Designing an antibody Fv against a phage protein

Target, a phage protein: MIFEQELKDKGFEIKDNQLYYEFSDFELLRARVSEWDCADGTKALKVSDLRLMNPMEEGMAHMMISYSLYFRDINKFYELLTLLGYKIR

Starting Fv, its heavy (HC) and light (LC) chains each numbered sequentially: VH: QVQLQQSGPELVRPGVSVKISCKGSGYNFTFYDHHWVKQSHAKSLEWIGVFVTNDDLTNYNQKFKGRATMTVDKSSSTAYMELARLTSEDSAIYYCARFYSDYIRGLYEFYWGQGTSVTVSS VL: DIVLTQSPASLAVSLGQRATISCRASESLTDEDYSYLNWFQQKPGQPPKLLISAASNRESGVPARFIGSGSGTDFSLNIHPVEEDDTAMYFCQQDNDNPLTFGGGTKLEIK

Predicted complex (target, then binder):
Amino acid sequence: MIFEQELKDKGFEIKDNQLYYEFSDFELLRARVSEWDCADGTKALKVSDLRLMNPMEEGMAHMMISYSLYFRDINKFYELLTLLGYKIR
Amino acid sequence: QVQLQQSGPELVRPGVSVKISCKGSGYNFTFYDHHWVKQSHAKSLEWIGVFVTNDDLTNYNQKFKGRATMTVDKSSSTAYMELARLTSEDSAIYYCARFYSDYIRGLYEFYWGQGTSVTVSS
Amino acid sequence: DIVLTQSPASLAVSLGQRATISCRASESLTDEDYSYLNWFQQKPGQPPKLLISAASNRESGVPARFIGSGSGTDFSLNIHPVEEDDTAMYFCQQDNDNPLTFGGGTKLEIK
Repeated sequence: MIFEQELKDKGFEIKDNQLYYEFSDFELLRARVSEWDCADGTKALKVSDLRLMNPMEEGMAHMMISYSLYFRDINKFYELLTLLGYKIR
Repeated sequence: QVQLQQSGPELVRPGVSVKISCKGSGYNFTFYDHHWVKQSHAKSLEWIGVFVTNDDLTNYNQKFKGRATMTVDKSSSTAYMELARLTSEDSAIYYCARFYSDYIRGLYEFYWGQGTSVTVSS
Repeated sequence: DIVLTQSPASLAVSLGQRATISCRASESLTDEDYSYLNWFQQKPGQPPKLLISAASNRESGVPARFIGSGSGTDFSLNIHPVEEDDTAMYFCQQDNDNPLTFGGGTKLEIK
């Protein structure tokens, strides 16, 4: 998986094509992830079904992105999360 | 209203290439990914790949990588798939398709073209 | 690649009885929330048509007698009661990982 070690170093967990990050006991990020080829022979990370939820509550996420997002630069993914008001590390 | 109109049947000899077109209408072509699927006469379905139209990304099934080439012409809302070095095993129906799955909203869209028959004769 | 094994390859069922089609995946298609397994129906001369998404979600316009179930590596499509219009090929398809893959298909006939 592209960026797997970089994500792990930042505190993300990847399991069975799922991405997890605990911001707190009450704020969990989850998404589907996969590796994609670019036309120039490089790779991109696909992130889809991104959800931000309280793991202590049953029900729907309080923020959802249903689009597929493609990252050739993992820092753009971190910038998205920062834009949404979340701090990685 | 969403329609995927494919080019007509192809009868070709072994060793040549075929290029199939797929014109999308009734939607904004660049907003949706376009897939290609092979269905052999044994009815088995094989995914060839996807073109992510908005981002110009591709993902090929390794079985077809190096032989299949997917392209799009955004100005004419048309996707293309070219298959090279044809053998009799490539005789099949080829579909273009617009697949979309949104598991969060529970919205699933699977639109298929009518199929293009390719016959490779010896 | 994720292999989907359908069984049976062919099934003949009396009108009004139950048809059960099995799909087994070479690895889990299920996360904590979703199963990435779809069912398609294909009638002669037509492209496939989506029946069931996410293992059990019946698509709009699909009769209630079509029931998808299962999780992990084991999934099934049940049709009860079977009607004349159900004569078709049925395919499972996974959307968990690329390449997208299909089961080998099950031909359902009314005997």

All structures and binding outcomes here are computational predictions, and none has been measured.

The first round makes HC D102N and LC D33E in the parent, the best design so far. HC D102 hydrogen-bonds to target S66, and LC D33 forms salt bridges with target R30 and R51. Does predicted binding improve?

Result: No, it declines, and the variant cannot be placed reliably on the target. Losing one charge or extending the other may be responsible. The parent stays.

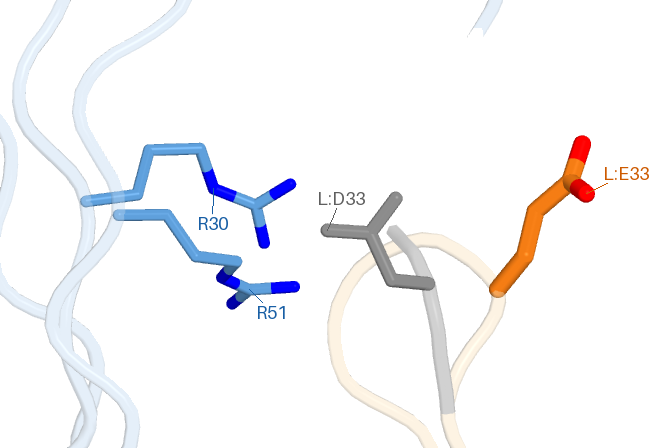
LC D33E overlaid on the parent's pose near target R30 and R51, with the old side chain gray, the new orange and target residues blue. Only one of the repeated predictions is pictured each time, with dashes for its possible hydrogen bonds; a bond that most other predictions lack is treated as absent in the text.

Next come HC I104Q and LC Y36S. In CDR-H3, I104 rests against target D49, M64 and S66; in CDR-L1, Y36 lies against target R32. Is modelled binding lower or higher?

Result: Lower, with no dependable pose, so both are dropped. Each gives up nonpolar surface, and either loss could loosen the fit.

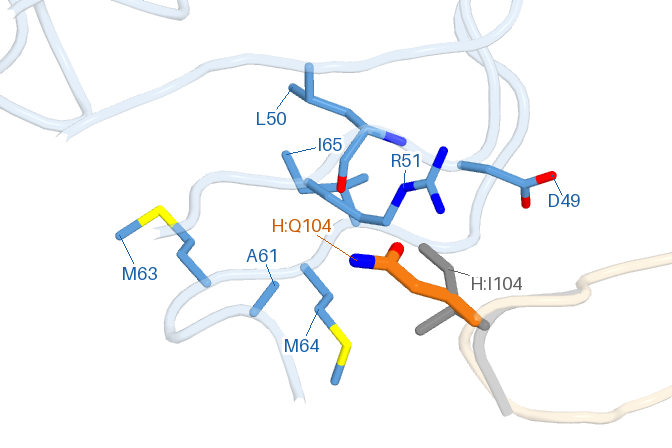
HC I104Q overlaid on the parent's pose near target D49 and M64.

Consider HC L57F with LC N96V. In CDR-H2, L57 sits against target C38 and Y70; in CDR-L3, N96 makes a backbone hydrogen bond with target R32. Should we expect affinity to be gained or lost?

Result: Lost, by prediction, and the pose is uncertain. The ring may fit leucine's space poorly, or branched valine may disturb its loop. Neither is kept.

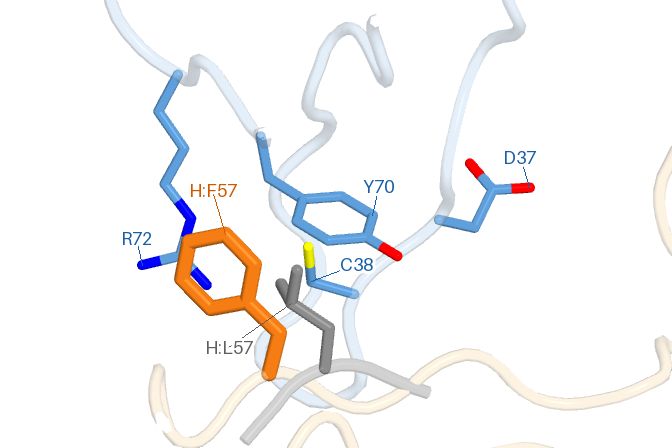
HC L57F beside target C38 and Y70.

Now take HC I104L with LC D97E. I104 contacts target D49, M64 and S66, while D97 only grazes target N17. Is predicted binding any better?

Result: No, it is on a par, and the parent stands. Both new residues keep the old contacts, as suits substitutions that preserve hydrophobicity and charge.

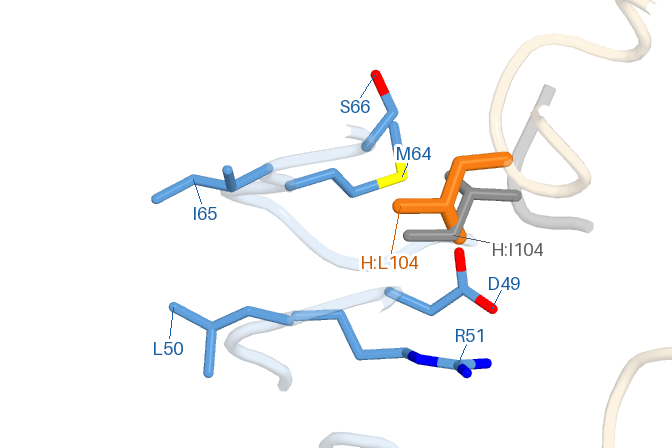
HC I104L near target D49, M64 and S66.

HC L57T, on its own, replaces the leucine lying against target C38 and Y70. Does computed binding fall or rise?

Result: It falls, and no trustworthy pose emerges. Threonine is shorter and more polar, and probably cannot cover this hydrophobic patch. Leucine stays.

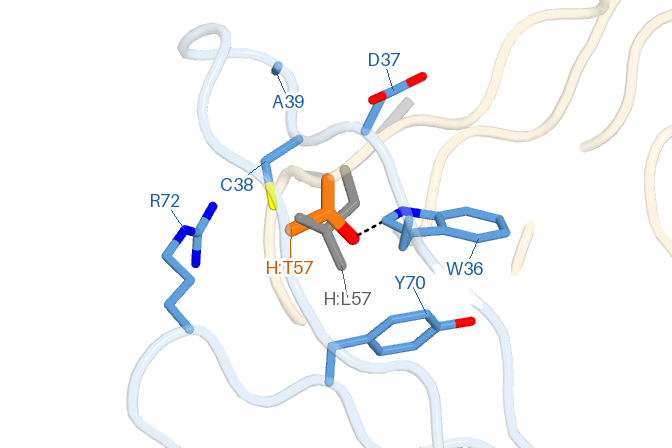
HC L57T near target W36, C38 and Y70.

LC D31L and LC D97T remove two marginal acids: D31 brushes target Q18, R30 and R51, and D97 brushes target N17. Is affinity likely to be gained or lost?

Result: Likely neither, so the parent remains. LC L31 settles against target R30, and T97 skims target N17 and R32. LC E32 gains a salt bridge to target R51 and LC Y36 a hydrogen bond to target D49, but LC D33 loses its salt bridges and HC I104 leaves D49. Gains and losses appear to cancel.

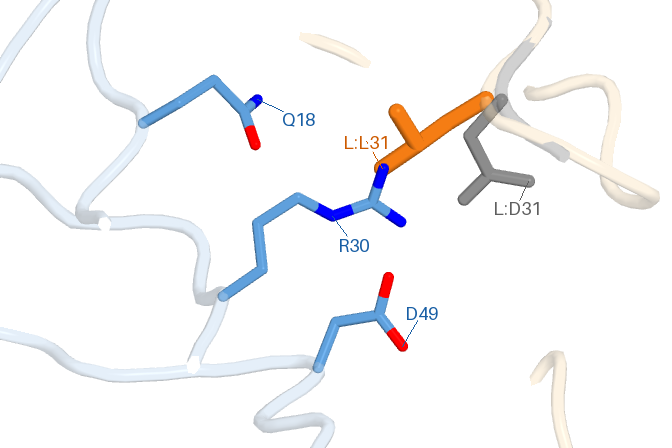
LC D31L near target Q18, R30 and D49, with the parent overlaid on the new pose.

LC Y36W and LC N96H both concern target R32, which Y36 leans on and N96 holds through a backbone hydrogen bond. Does predicted binding improve?

Result: No, it stays level, and neither is kept. H96 retains the bond, plausibly because backbone bonding needs no particular side chain, while W36 hardly reaches R32. LC D31 gains a salt bridge to R32 but nears the like charge of target D49. HC Y103 now hydrogen-bonds to D49, and HC I104 loses touch with it.

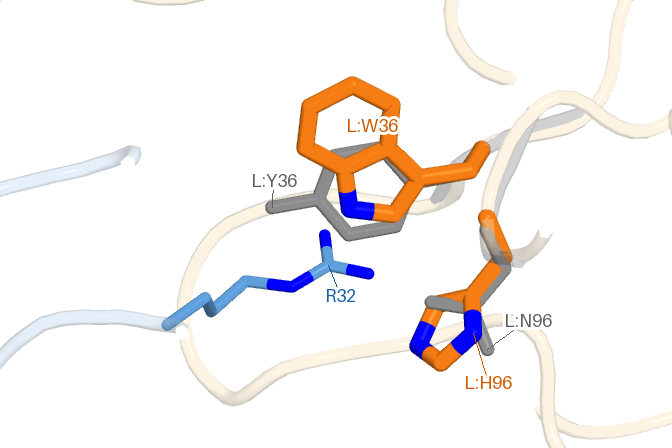
LC N96H and Y36W around target R32, with the parent overlaid on the new pose.

The next round pairs HC D55K with LC D97N. D55 rests on target Y70, and D97 is just within reach of target N17. Is modelled binding lower or higher?

Result: Essentially the same, leaving the parent in place. K55 still rests on Y70, and N97 has no lasting contact. The contact at HC 55 seems indifferent to the sign of the charge.

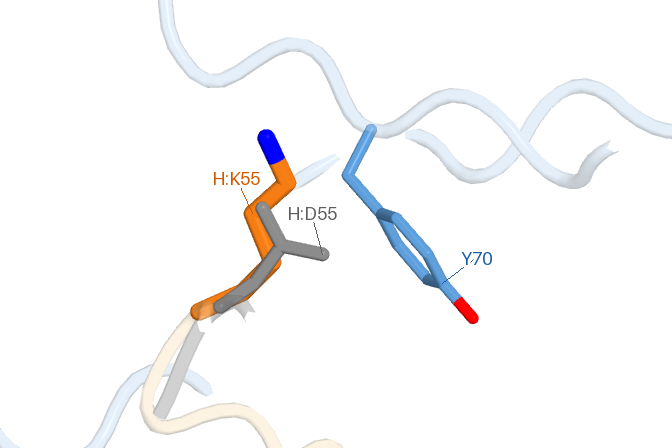
HC D55K beside target Y70.

What about HC V50L with LC Y36R? In CDR-H2, V50 meets target W36, while LC Y36 meets target R32. Is a gain or a loss of affinity expected?

Result: A predicted loss, without a reliable pose, and both are discarded. Leucine may crowd the tryptophan, or the new arginine may repel R32.

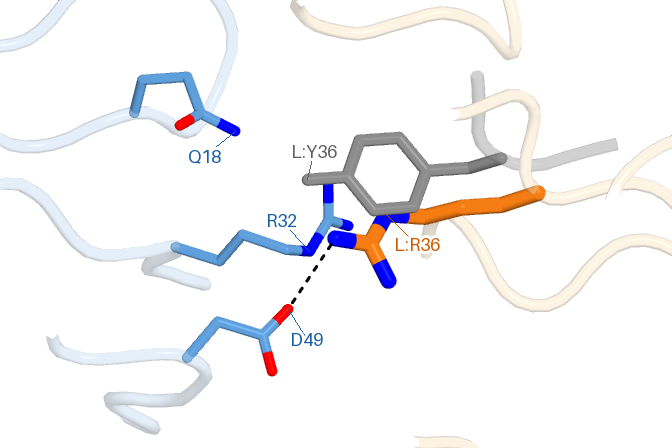
LC Y36R near target Q18, R32 and D49.

Now come HC N59D and LC E32P. N59 lies against target W36, and E32 both touches target R30 and forms a salt bridge with it. Does computed binding improve?

Result: No, it declines, and the pose is unresolved. The new acid may be unwelcome near target E35 and D37, or proline may cost a useful salt bridge; this pair cannot tell us which. The parent stays.

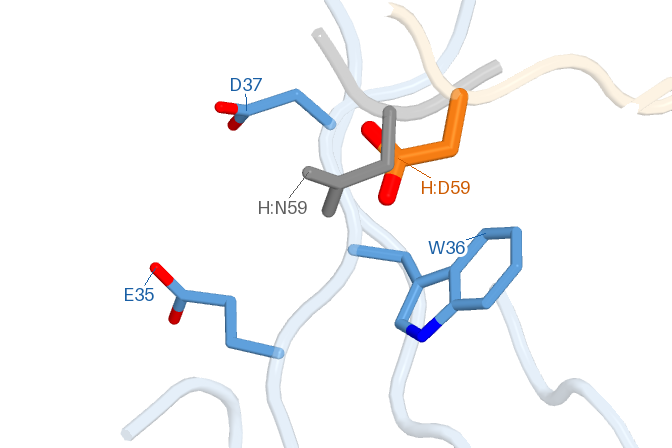
HC N59D near target E35, W36 and D37.

HC T58F changes a CDR-H2 threonine that makes only glancing contact with target W36 and D37. Is predicted binding lower or higher?

Result: Higher, and this becomes the parent. F58 spreads over target D37, C38 and A39, and its backbone hydrogen-bonds to the backbone of D37. The ring probably covers surface that threonine could not reach and steadies the loop against the target's strand.

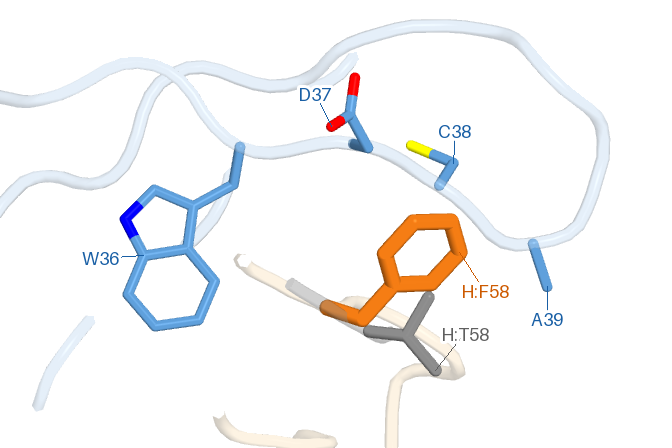
HC T58F alongside target W36, D37, C38 and A39.

Take HC F58A with HC Y103N. F58 covers target D37 through A39 and bonds to the D37 backbone, whereas Y103 has no persistent target contact. Should affinity be gained or lost?

Result: A large loss is predicted, with no credible pose, so the parent stands. Removing the ring at 58 is the likelier cause, although Y103 could help shape CDR-H3.

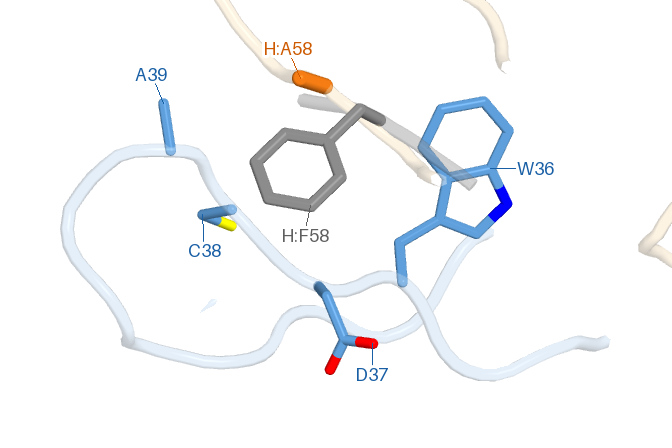
HC F58A alongside target W36, D37, C38 and A39.

HC L57N puts an amide in place of the leucine against target C38 and Y70. Does modelled binding improve?

Result: No, it declines sharply, and the variant has no settled pose. Asparagine is near leucine in size, so together with the threonine result this suggests a need for nonpolar surface here. Leucine is retained.

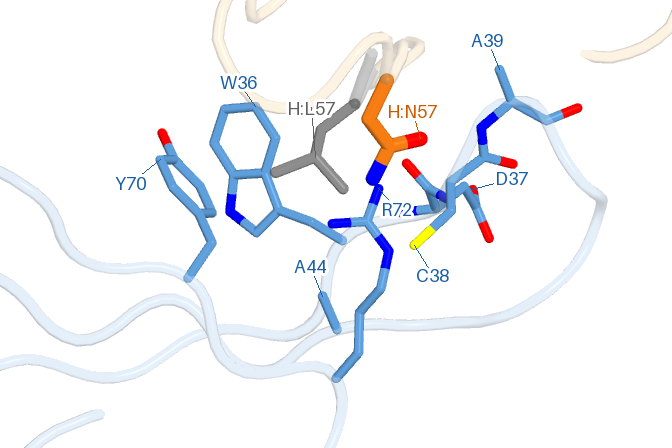
HC L57N overlaid on the parent's pose near target W36, C38, A44 and Y70.

HC R105Y replaces a CDR-H3 arginine that only skirts target Y67. Does predicted binding go down or up?

Result: Neither; it is about the same, and arginine stays. Y105 merely grazes target S66, and elsewhere LC E32 loses its salt bridge to target R30. Neither side chain at 105 seems to contribute much in this parent.

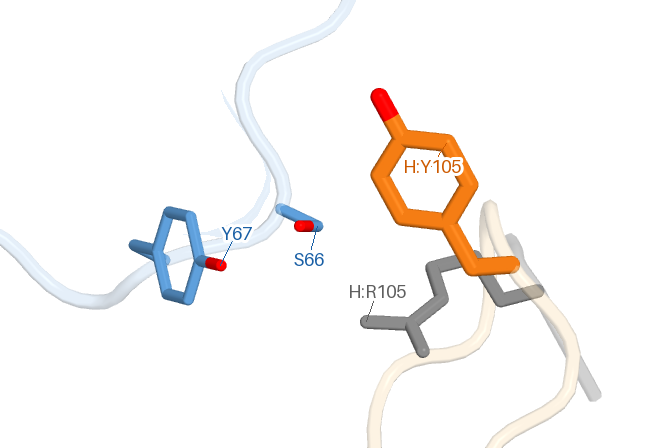
HC R105Y near target S66 and Y67.

Here LC D33E is paired with LC N96S. D33 forms salt bridges with target R30 and R51 and lies against R51; N96 has its backbone bond with target R32. Is affinity likely to be gained or lost?

Result: Likely lost, so both are dropped. E33 keeps only the R51 bridge, while S96 preserves the backbone bond. HC R105 gains a hydrogen bond to target S66 and LC Y36 gains contact with R32, but HC D102 approaches the like charge of target D49. Both variants carrying D33E fare worse, hinting that the shorter acid fits better, though it is never changed alone.

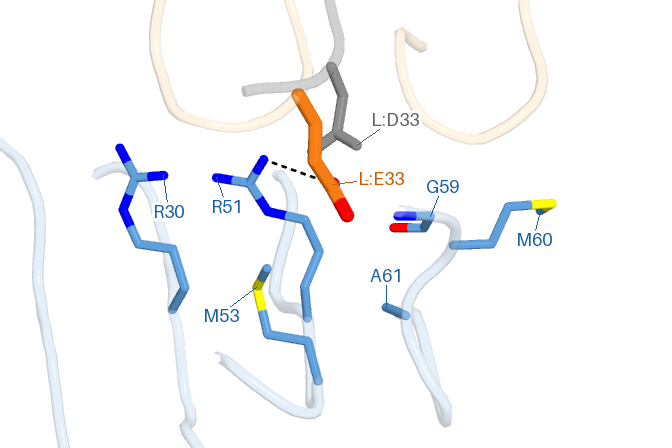
LC D33E near target R30 and R51.

Now combine HC I104L with LC E32P. In this parent, I104 contacts target M64 and S66, and E32 forms a salt bridge with target R30. Does predicted binding improve?

Result: Yes, and both are carried forward. L104 lies against target M63 and S66, and P32 against target R51. LC D31 gains a salt bridge to target R32 and a backbone hydrogen bond with R51. Proline may set CDR-L1 in a shape that engages D31, but neither substitution can be credited alone. Each appeared earlier without a gain, so the parent and the accompanying substitution seem to matter.

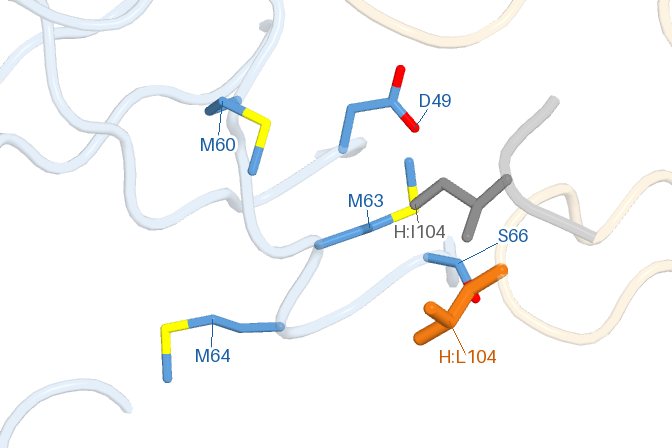
HC I104L near target M63, M64 and S66.

Consider HC V50A with LC D97R. V50 touches target W36, and D97 now has no stable contact. Is computed binding lower or higher?

Result: Higher, and the pair enters the parent. A50 still touches W36, while R97 only brushes target N17. HC L57 now reaches W36, HC N59 hydrogen-bonds to the backbone of target E35, and HC L104 meets target D49. HC D56 loses a backbone bond to target A39, and LC D31 loses its R32 bridge but escapes the like charge of D49. The smaller alanine may let W36 nestle closer, though R97 could also contribute.

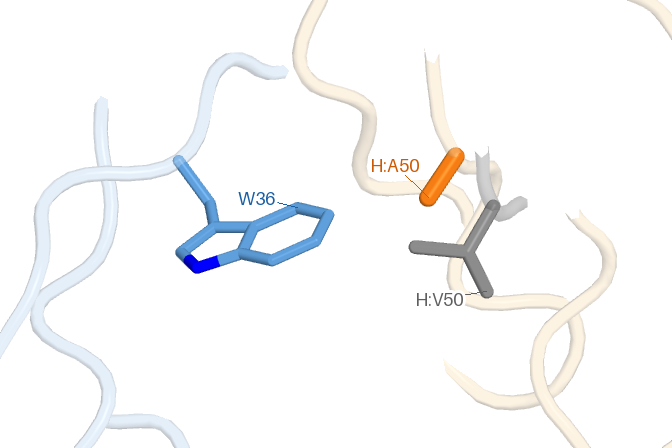
HC V50A beside target W36.

Take HC A50P with HC D102I. A50 contacts target W36; D102 hydrogen-bonds to target S66 but sits near the like-charged target D49. Do we expect affinity to be gained or lost?

Result: A large loss is predicted, with no reliable pose, and neither is kept. Proline may distort the backbone beside W36, or losing the S66 bond may outweigh any relief from repulsion.

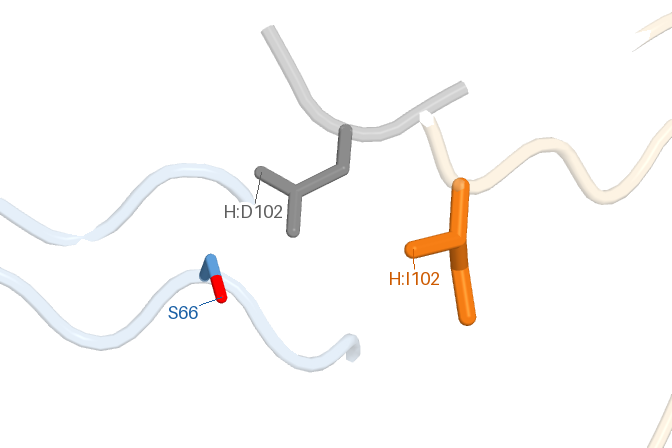
HC D102I overlaid on the parent's pose near target S66.

The best design overall carries HC V50A, T58F and I104L with LC E32P and D97R. Its interface is modelled with confidence, and it is predicted to bind far better than the start.

Final Fv: VH: QVQLQQSGPELVRPGVSVKISCKGSGYNFTFYDHHWVKQSHAKSLEWIGAFVTNDDLFNYNQKFKGRATMTVDKSSSTAYMELARLTSEDSAIYYCARFYSDYLRGLYEFYWGQGTSVTVSS VL: DIVLTQSPASLAVSLGQRATISCRASESLTDPDYSYLNWFQQKPGQPPKLLISAASNRESGVPARFIGSGSGTDFSLNIHPVEEDDTAMYFCQQDNRNPLTFGGGTKLEIK

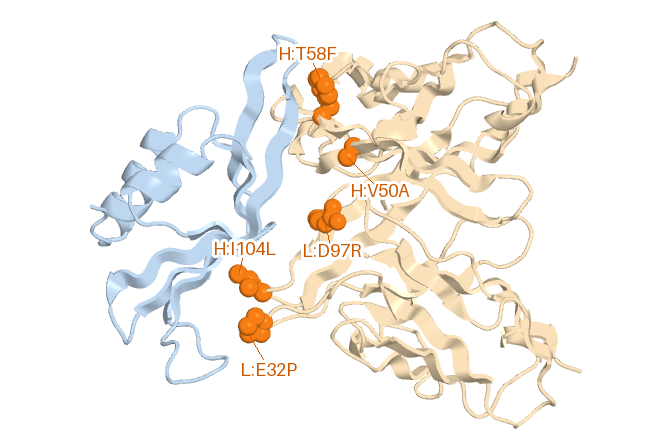
The final complex, with the target pale blue, the binder pale orange and side chains that differ from the start as orange spheres.

What does this target want? The predictions favor nonpolar CDR-H2 side chains over target W36, C38, A39 and Y70: a small residue at HC 50, valine at 52, leucine at 57 and phenylalanine at 58, with N59 bonding to the backbone of target E35. The clearest evidence, from single substitutions, is for F58 and against polar residues at HC 57.

In CDR-H3, they favor an aliphatic residue at HC 104 against target D49, M64 and S66, and keeping D102 to bond with S66. On the light chain, they favor aspartates at 31 and 33 facing target R30 and R51, with proline accepted between them, while an aromatic residue at 36 and backbone bonds from 95 and 96 hold target R32. HC 55, HC 105 and LC 97 appear more tolerant.

Evidence from paired substitutions is less certain, but the predictions argue against leucine or proline at HC 50, an acid at HC 59, removing the acid at HC 102, glutamine at HC 104, glutamate at LC 33, and serine or arginine at LC 36.